# Fitting a minibinder to a bacterial thioredoxin

The target is a thioredoxin from Paenibacillaceae, a member of a family of small proteins that exchange disulfide bonds. Its designed partner is a helical minibinder of 93 residues.

Target sequence: MSVQEVNDSTFDSSIAKQGLTLVDFGAVWCPPCKALLPIMDTLSTERGDALRVLKVDCDDSPETASRYGVMSMPTVIVFHDGEPVEKLVGLRPKSAYENVLDKYAVKA

Starting binder: DERRRFYARAEAMNSPEQMREFFKETYQDQWEDLMAVEDPERRARIEALLLENFALFIRWRLAFMNGGARAELAAIKAEKNRLGRRILALYNQ

Here is the predicted structure of the unmutated complex.
Amino acid sequence: MSVQEVNDSTFDSSIAKQGLTLVDFGAVWCPPCKALLPIMDTLSTERGDALRVLKVDCDDSPETASRYGVMSMPTVIVFHDGEPVEKLVGLRPKSAYENVLDKYAVKA
Amino acid sequence: DERRRFYARAEAMNSPEQMREFFKETYQDQWEDLMAVEDPERRARIEALLLENFALFIRWRLAFMNGGARAELAAIKAEKNRLGRRILALYNQ
Repeated sequence: MSVQEVNDSTFDSSIAKQGLTLVDFGAVWCPPCKALLPIMDTLSTERGDALRVLKVDCDDSPETASRYGVMSMPTVIVFHDGEPVEKLVGLRPKSAYENVLDKYAVKA
Repeated sequence: DERRRFYARAEAMNSPEQMREFFKETYQDQWEDLMAVEDPERRARIEALLLENFALFIRWRLAFMNGGARAELAAIKAEKNRLGRRILALYNQ
């Protein structure tokens, strides 16, 4: 609910044109990808309207994964104003994602 | 550069050992989760499917990069989805 599943046909329209979008690239067979989901849910809840959180299944949406150079999973890409600005490969502590989001959240 | 390293490694691969090493470098977290499976027979079965799925991932990416036919890309995608469900099922045993 708080994390929106998207695919090759809906990805572009789901990226926020203004502000932050966090995209979780994973797969159903990937246990560390499953471990990342609670972190994504928590960030989505905490940041509310300030953050859009998307989930991409790389097996179902390989064109999107290829376009953004996702070679391993999980990978998180942070978009700011519709452009990719950071890529975090591998399962990271929640603070790693928070640090990136905070870096771009105060751009006024 | 990650994409360039991936494709260079994929083009150079000649052996099952090179495939395993490539998988381990690409999917470090997944390799660690695999090594945590205590039953060696179940671990070996999961590994075999992971490597097969990884080989299909490589084929898909190379075909896509080279303008492969839509039918070929769709067939690889369908097979990867089937393998992914089998891998998940083995982890959940």

The site centers on the target's W29, C30, P31 and P32, a largely nonpolar patch, and the neighboring loop from G69 to P74, which presents M71. Alongside runs a more polar stretch of the target, with D59, D60, E63 and S66.

All structures here are predicted, and each effect comes from comparing modelled interfaces, with nothing measured. Every mutant is judged against its parent, the best design so far. Substitutions are always in the binder, and target residues are identified as such.

## Helix 5 and helix 3 at the target's prolines

In helix 5, L88 rests against the target's V28, and Y91 against its P31. Does the L88H+Y91A mutant gain or lose affinity? It is predicted to lose a great deal, and the starting design remains the parent. The mutant cannot be placed on the target with confidence, so it offers no contacts to inspect. A more polar side chain and a missing ring plausibly undermine nonpolar packing, though the blame cannot be divided between them.

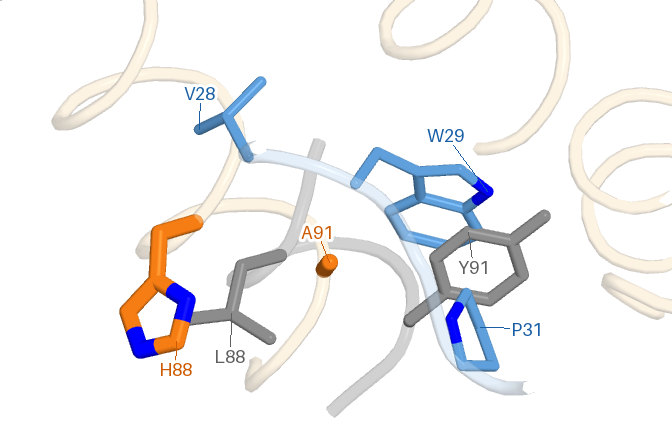
L88H+Y91A near the target's V28, W29 and P31, with old side chains in gray, new ones in orange and target residues in blue. Dashes in these pictures mark polar contacts in a single prediction; the text follows the consensus of the predictions, so the two can differ.

D33, in helix 3, lies against the target's P31 and P32. Does D33A leave the binder binding better or worse than its parent? Far better, by prediction, and it becomes the parent. Alanine keeps the contact with the target's P31. Elsewhere, L88 reaches the target's W29, Y27 leaves its W29 and M73, and E2 leaves its M71. The likely benefit is removing a charge from beside proline rings, which offer no hydrogen bond to replace lost water.

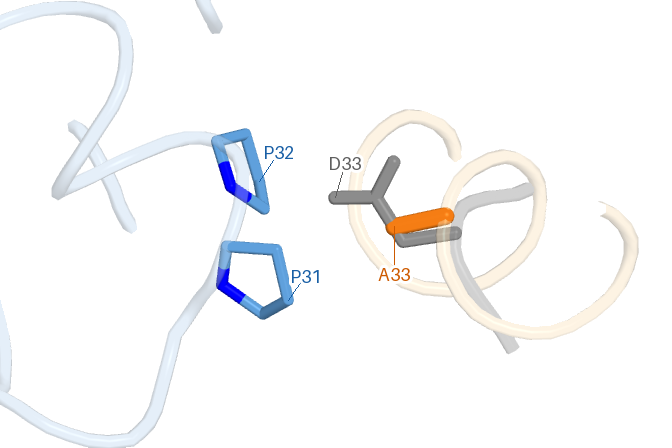
D33A beside the target's P31 and P32.

## Around the target's methionine loop

R3, in helix 1, hydrogen-bonds to the target's S66 and touches its M71, while F64, in helix 4, meets its E63 and S66. Would R3P+F64Y compromise the binder's hold? Unlikely: the modelled hold tightens, and both substitutions carry forward. P3 only grazes the target's G69, and Y64 keeps the same neighbors. Proline may suit the first turn of a helix, and tyrosine a polar surface, but the contacts do not explain the gain or show which substitution supplies it.

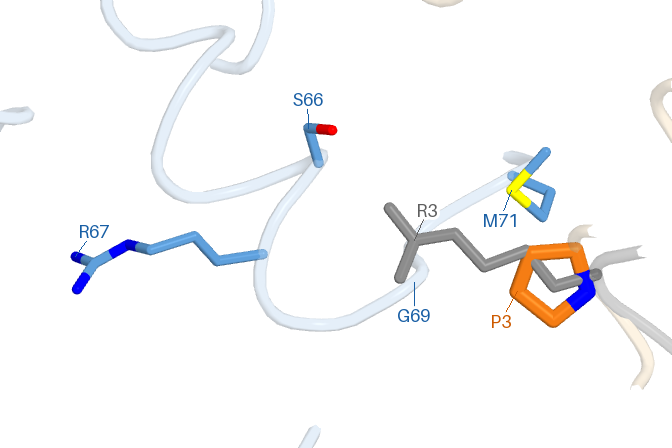
R3P with the target's S66, R67, G69 and M71.

Y27, in the loop before helix 3, leans on the target's S72. Does Y27Q give the target a stronger partner? Yes, a stronger one is predicted, and it takes over as parent. Glutamine keeps that contact and adds a hydrogen bond to the backbone of the target's M71. Nearby, D29 gains the target's P74, while Q30 loses its C30 and P32. A flexible amide probably matches this exposed backbone better than a bulky ring does.

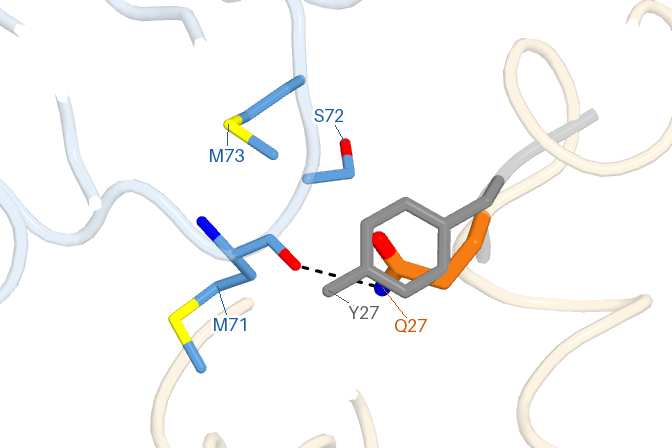
Y27Q beside the target's M71, S72 and M73.

In this parent, P3 sits against the target's M71. Does P3E gain or lose affinity? Neither, in the prediction, so proline stays. Glutamate touches the same methionine, although the binder's Y7 no longer does. Proline itself seems unnecessary here.

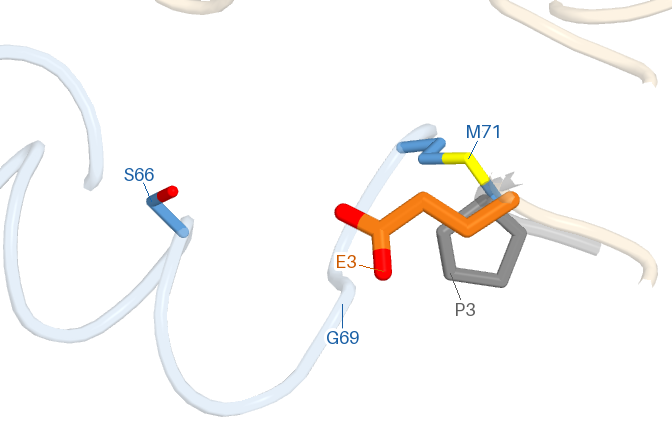
P3E with the target's S66, G69 and M71.

## Along helix 5

K77 contacts the target's D60 and P62 and hydrogen-bonds to that aspartate's backbone. Is binding better or worse with K77Q? Predicted binding is about equal, and the parent stands. Glutamine bonds to the backbone of the target's D59 and D60 and still touches its P62. A neutral hydrogen-bonding group appears to serve as well as a charged one.

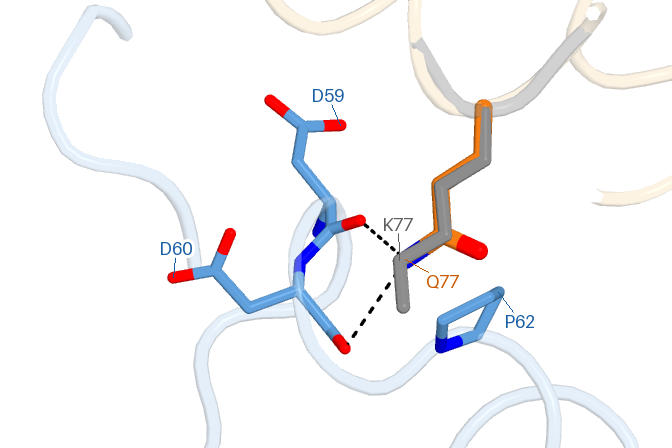
K77Q near the target's D59, D60 and P62.

K80 forms a salt bridge with the target's D59. Would K80R loosen the hold? Probably not: the computed hold is much the same, and lysine is retained. Arginine makes the same bridge, suggesting that either positive side chain will do.

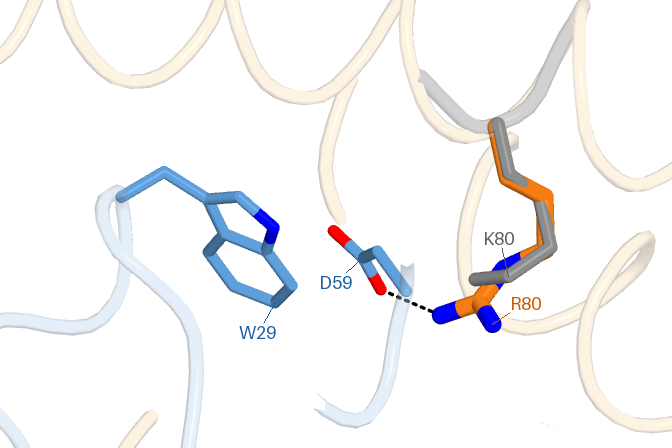
K80R with the target's W29 and D59.

N92, near the binder's end, just brushes the target's K34. Does N92M make a stronger partner? No, the prediction is for an equivalent one, and it is not kept. Methionine finds no lasting contact, so its nonpolar surface presumably goes unused.

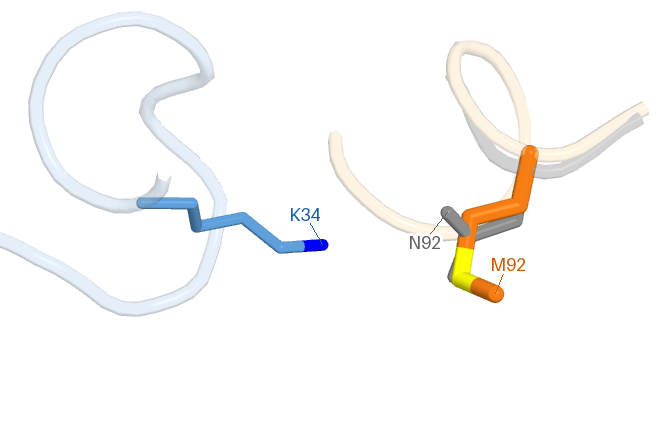
N92M near the target's K34.

Does N92D, which puts a negative charge at that same glancing contact, gain or lose affinity? Expected affinity is essentially unchanged, and asparagine stays. Aspartate does form a salt bridge with the target's K34, but at the edge of an interface, competition from water may leave such a pair worth little.

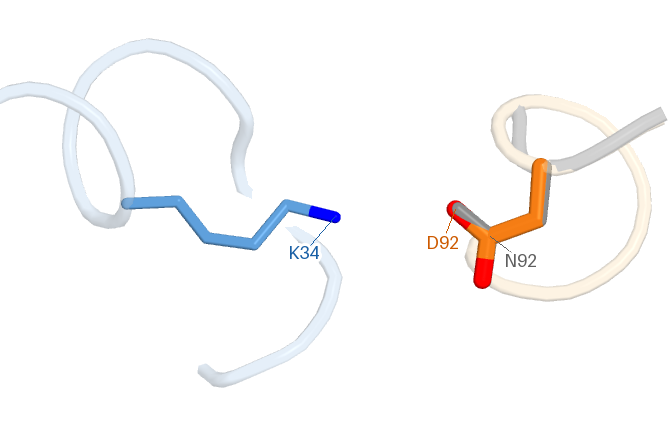
N92D near the target's K34.

L88 now lies against the target's W29. Does L88F bind better or worse? About equally in the model, so leucine remains. Phenylalanine touches both V28 and W29 of the target, yet leucine may already supply most of the useful packing.

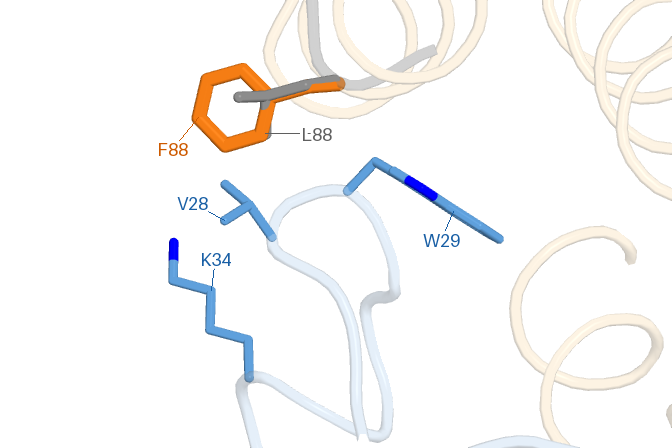
L88F with the target's V28, W29 and K34.

## Helix 4 and the nonpolar contacts of helices 1 and 5

R61 touches the target's S66 and hydrogen-bonds to its V70 backbone, while Y64 covers its E63 and S66. Would R61W+Y64V compromise the hold? Yes, the predicted hold weakens, and the pair is dropped. Tryptophan spreads across the target's S66, G69 and M71 without the backbone bond, and valine makes no stable contact. W60 gains a hydrogen bond to the target's S66, and Y7 loses its contact with the target's M71. Replacing arginine, shortening position 64, or both could account for the cost.

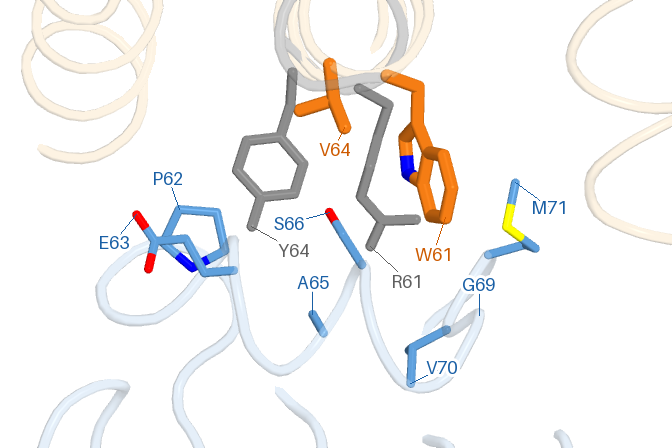
R61W+Y64V with the target's P62, E63, A65, S66, G69, V70 and M71.

Back where L88 meets the target's W29, does L88I offer a stronger partner? No, a comparable one by prediction, and the parent is unchanged. Like phenylalanine, isoleucine reaches the target's V28 and W29. This position seems to accept several hydrophobic shapes.

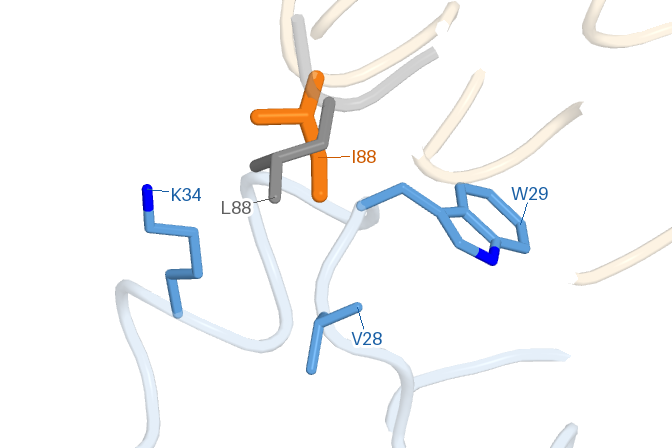
L88I with the target's V28, W29 and K34.

E2, at the start of helix 1, touches the target's M71 in the current parent. Does E2Y raise or lower affinity? Computed affinity hardly moves, so glutamate stays. Tyrosine meets the same methionine. Aromatic rings often pair well with methionine, but one so near the chain's end may be too exposed to help.

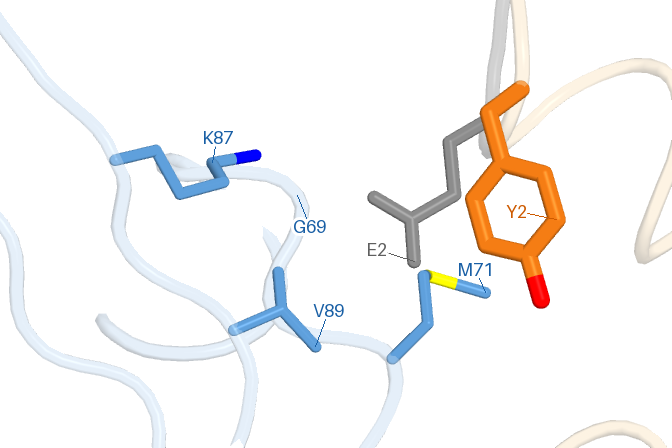
E2Y with the target's G69, M71, K87 and V89.

Y7, in helix 1, also contacts the target's M71, and Y64 lies over its E63 and S66. Does Y7L+Y64K leave binding better or worse? Neither, as modelled, and both tyrosines remain. Leucine keeps the methionine contact, and lysine lies along the target's E63 and forms a salt bridge with it. W60 picks up the target's S66, while D29 loses its contact with the target's P74. The charge pair may make up for the missing ring at position 64.

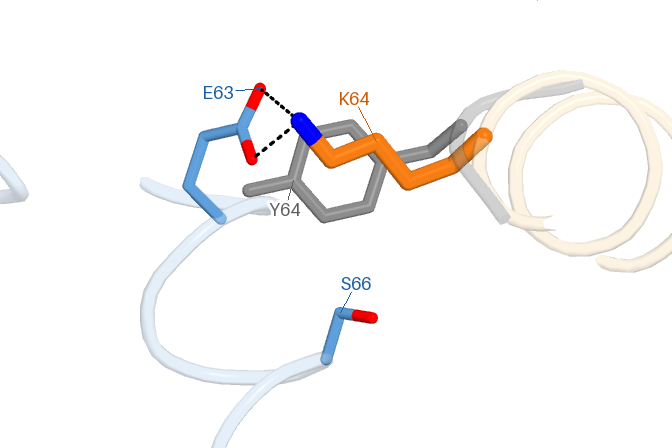
Y64K beside the target's E63 and S66.

F57, in helix 4, is another neighbor of the target's M71. Would F57A weaken the hold? Unlikely: the predicted hold is about the same, and the parent stays. Alanine has no consistent contact with the target. R61 trades its hydrogen bond to the target's V70 for one to its S66, and D29 leaves the target's P74. The other residues around the methionine may make this ring dispensable.

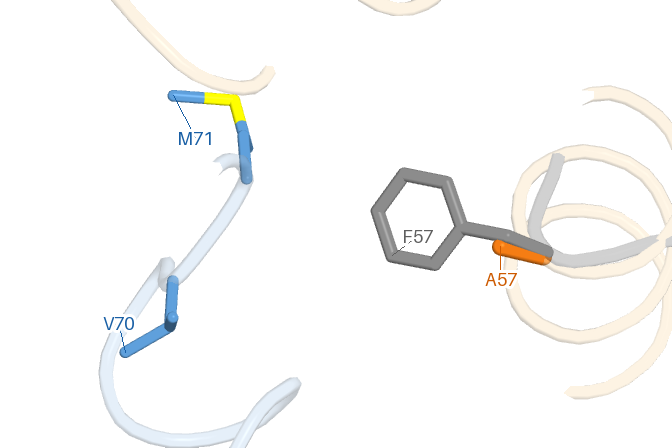
F57A near the target's V70 and M71.

## The target's tryptophan patch and neighboring loops

The binder's D29, in helix 3, touches the target's P32 and P74 and hydrogen-bonds to its L91 backbone. The binder's own Y91 rests on the target's P31. Does D29N+Y91F give the target a stronger partner? No, an equivalent one is expected, and neither substitution is adopted. All these contacts survive, suggesting that neither the aspartate's charge nor the tyrosine's hydroxyl is essential.

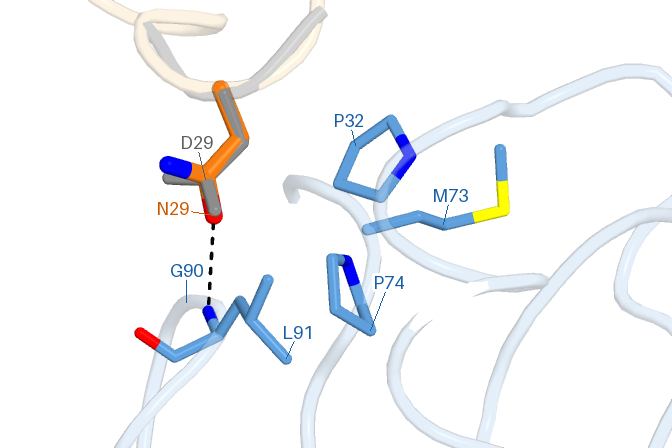
D29N with the target's P32, M73, P74, G90 and L91.

Next along helix 3, Q30 lies against the target's W29. Does Q30L gain or lose affinity? Neither, according to the prediction, and glutamine is kept. Leucine holds on to the tryptophan and adds the target's C30 and P32. The contacts do not explain why this wider nonpolar packing brings no benefit.

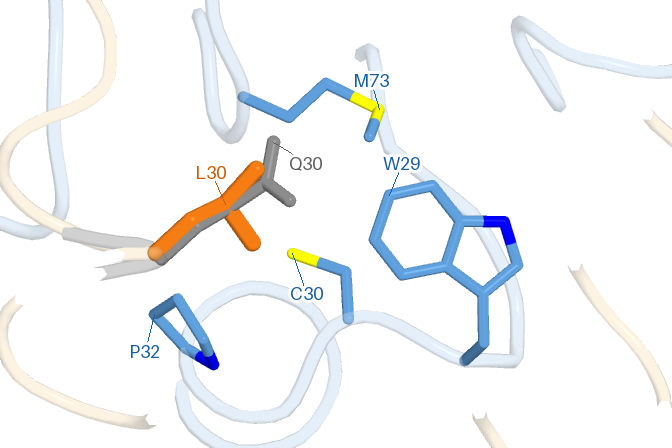
Q30L with the target's W29, C30, P32 and M73.

With Y7 facing the target's M71, is binding better or worse for Y7L alone? Modelled binding looks about level, leaving the parent in place. Leucine again touches the methionine, so an aromatic ring seems optional. This also suggests that Y64K is roughly neutral in the earlier pair.

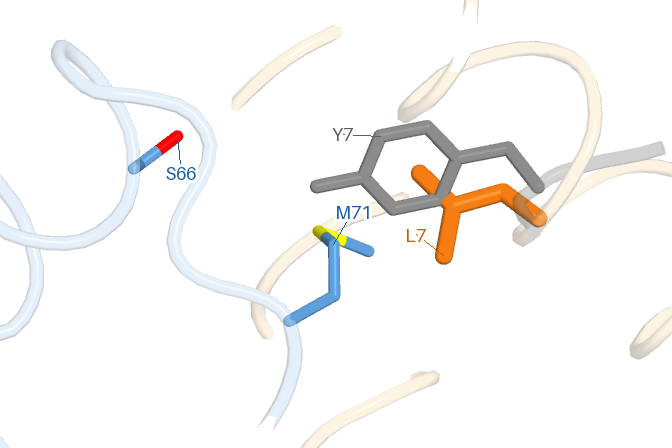
Y7L near the target's S66 and M71.

N53, in helix 4, makes only faint contact with the target's W29. Would N53L compromise the hold? Probably not: the computed hold is similar, and asparagine stays. Leucine settles against the tryptophan, but the binder's Q30, L50, I87 and L88 already surround it, perhaps leaving little to gain.

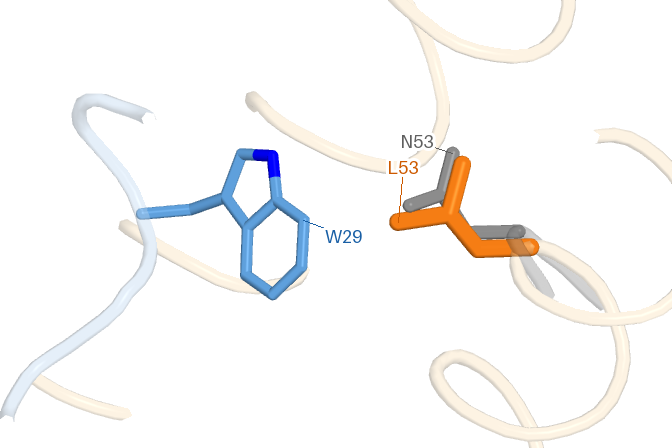
N53L beside the target's W29.

## The interface as a whole

The best design in the series carries R3P+Y27Q+D33A+F64Y. It is predicted to bind far better than the starting design, and its interface is modelled with confidence.

Its sequence: DEPRRFYARAEAMNSPEQMREFFKETQQDQWEALMAVEDPERRARIEALLLENFALFIRWRLAYMNGGARAELAAIKAEKNRLGRRILALYNQ

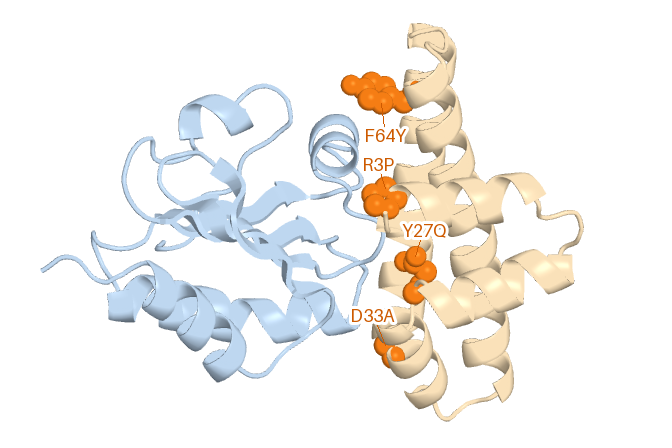
The final complex, with the target in pale blue, the binder in pale orange and side chains that differ from the start as orange spheres.

Around the target's W29 and prolines, the predictions favor a nonpolar surface. The clearest single preference is for alanine over aspartate at binder position 33. L50 and I87 line the tryptophan, position 88 accepts leucine, isoleucine or phenylalanine, and position 91 works with tyrosine or phenylalanine. Avoid giving up the hydrophobic side chains at 88 and 91 together.

Along the target's methionine loop, the predictions favor glutamine over tyrosine at binder position 27, where it can hydrogen-bond to the backbone. Binder positions 2, 3, 6, 7 and 57 share the methionine itself, and those varied tolerate quite different side chains. R3P+F64Y is favored as a pair, although neither new residue appears irreplaceable.

On the target's polar stretch, the modelled interface is served by a hydrogen-bond donor at binder position 77 and a positive charge at 80. The predictions favor keeping R61 alongside a residue at 64 long enough to reach the target's E63, such as tyrosine or lysine, and avoiding the tryptophan and valine combination. They give little reward for a salt bridge at the rim or for more packing on surfaces that are already covered.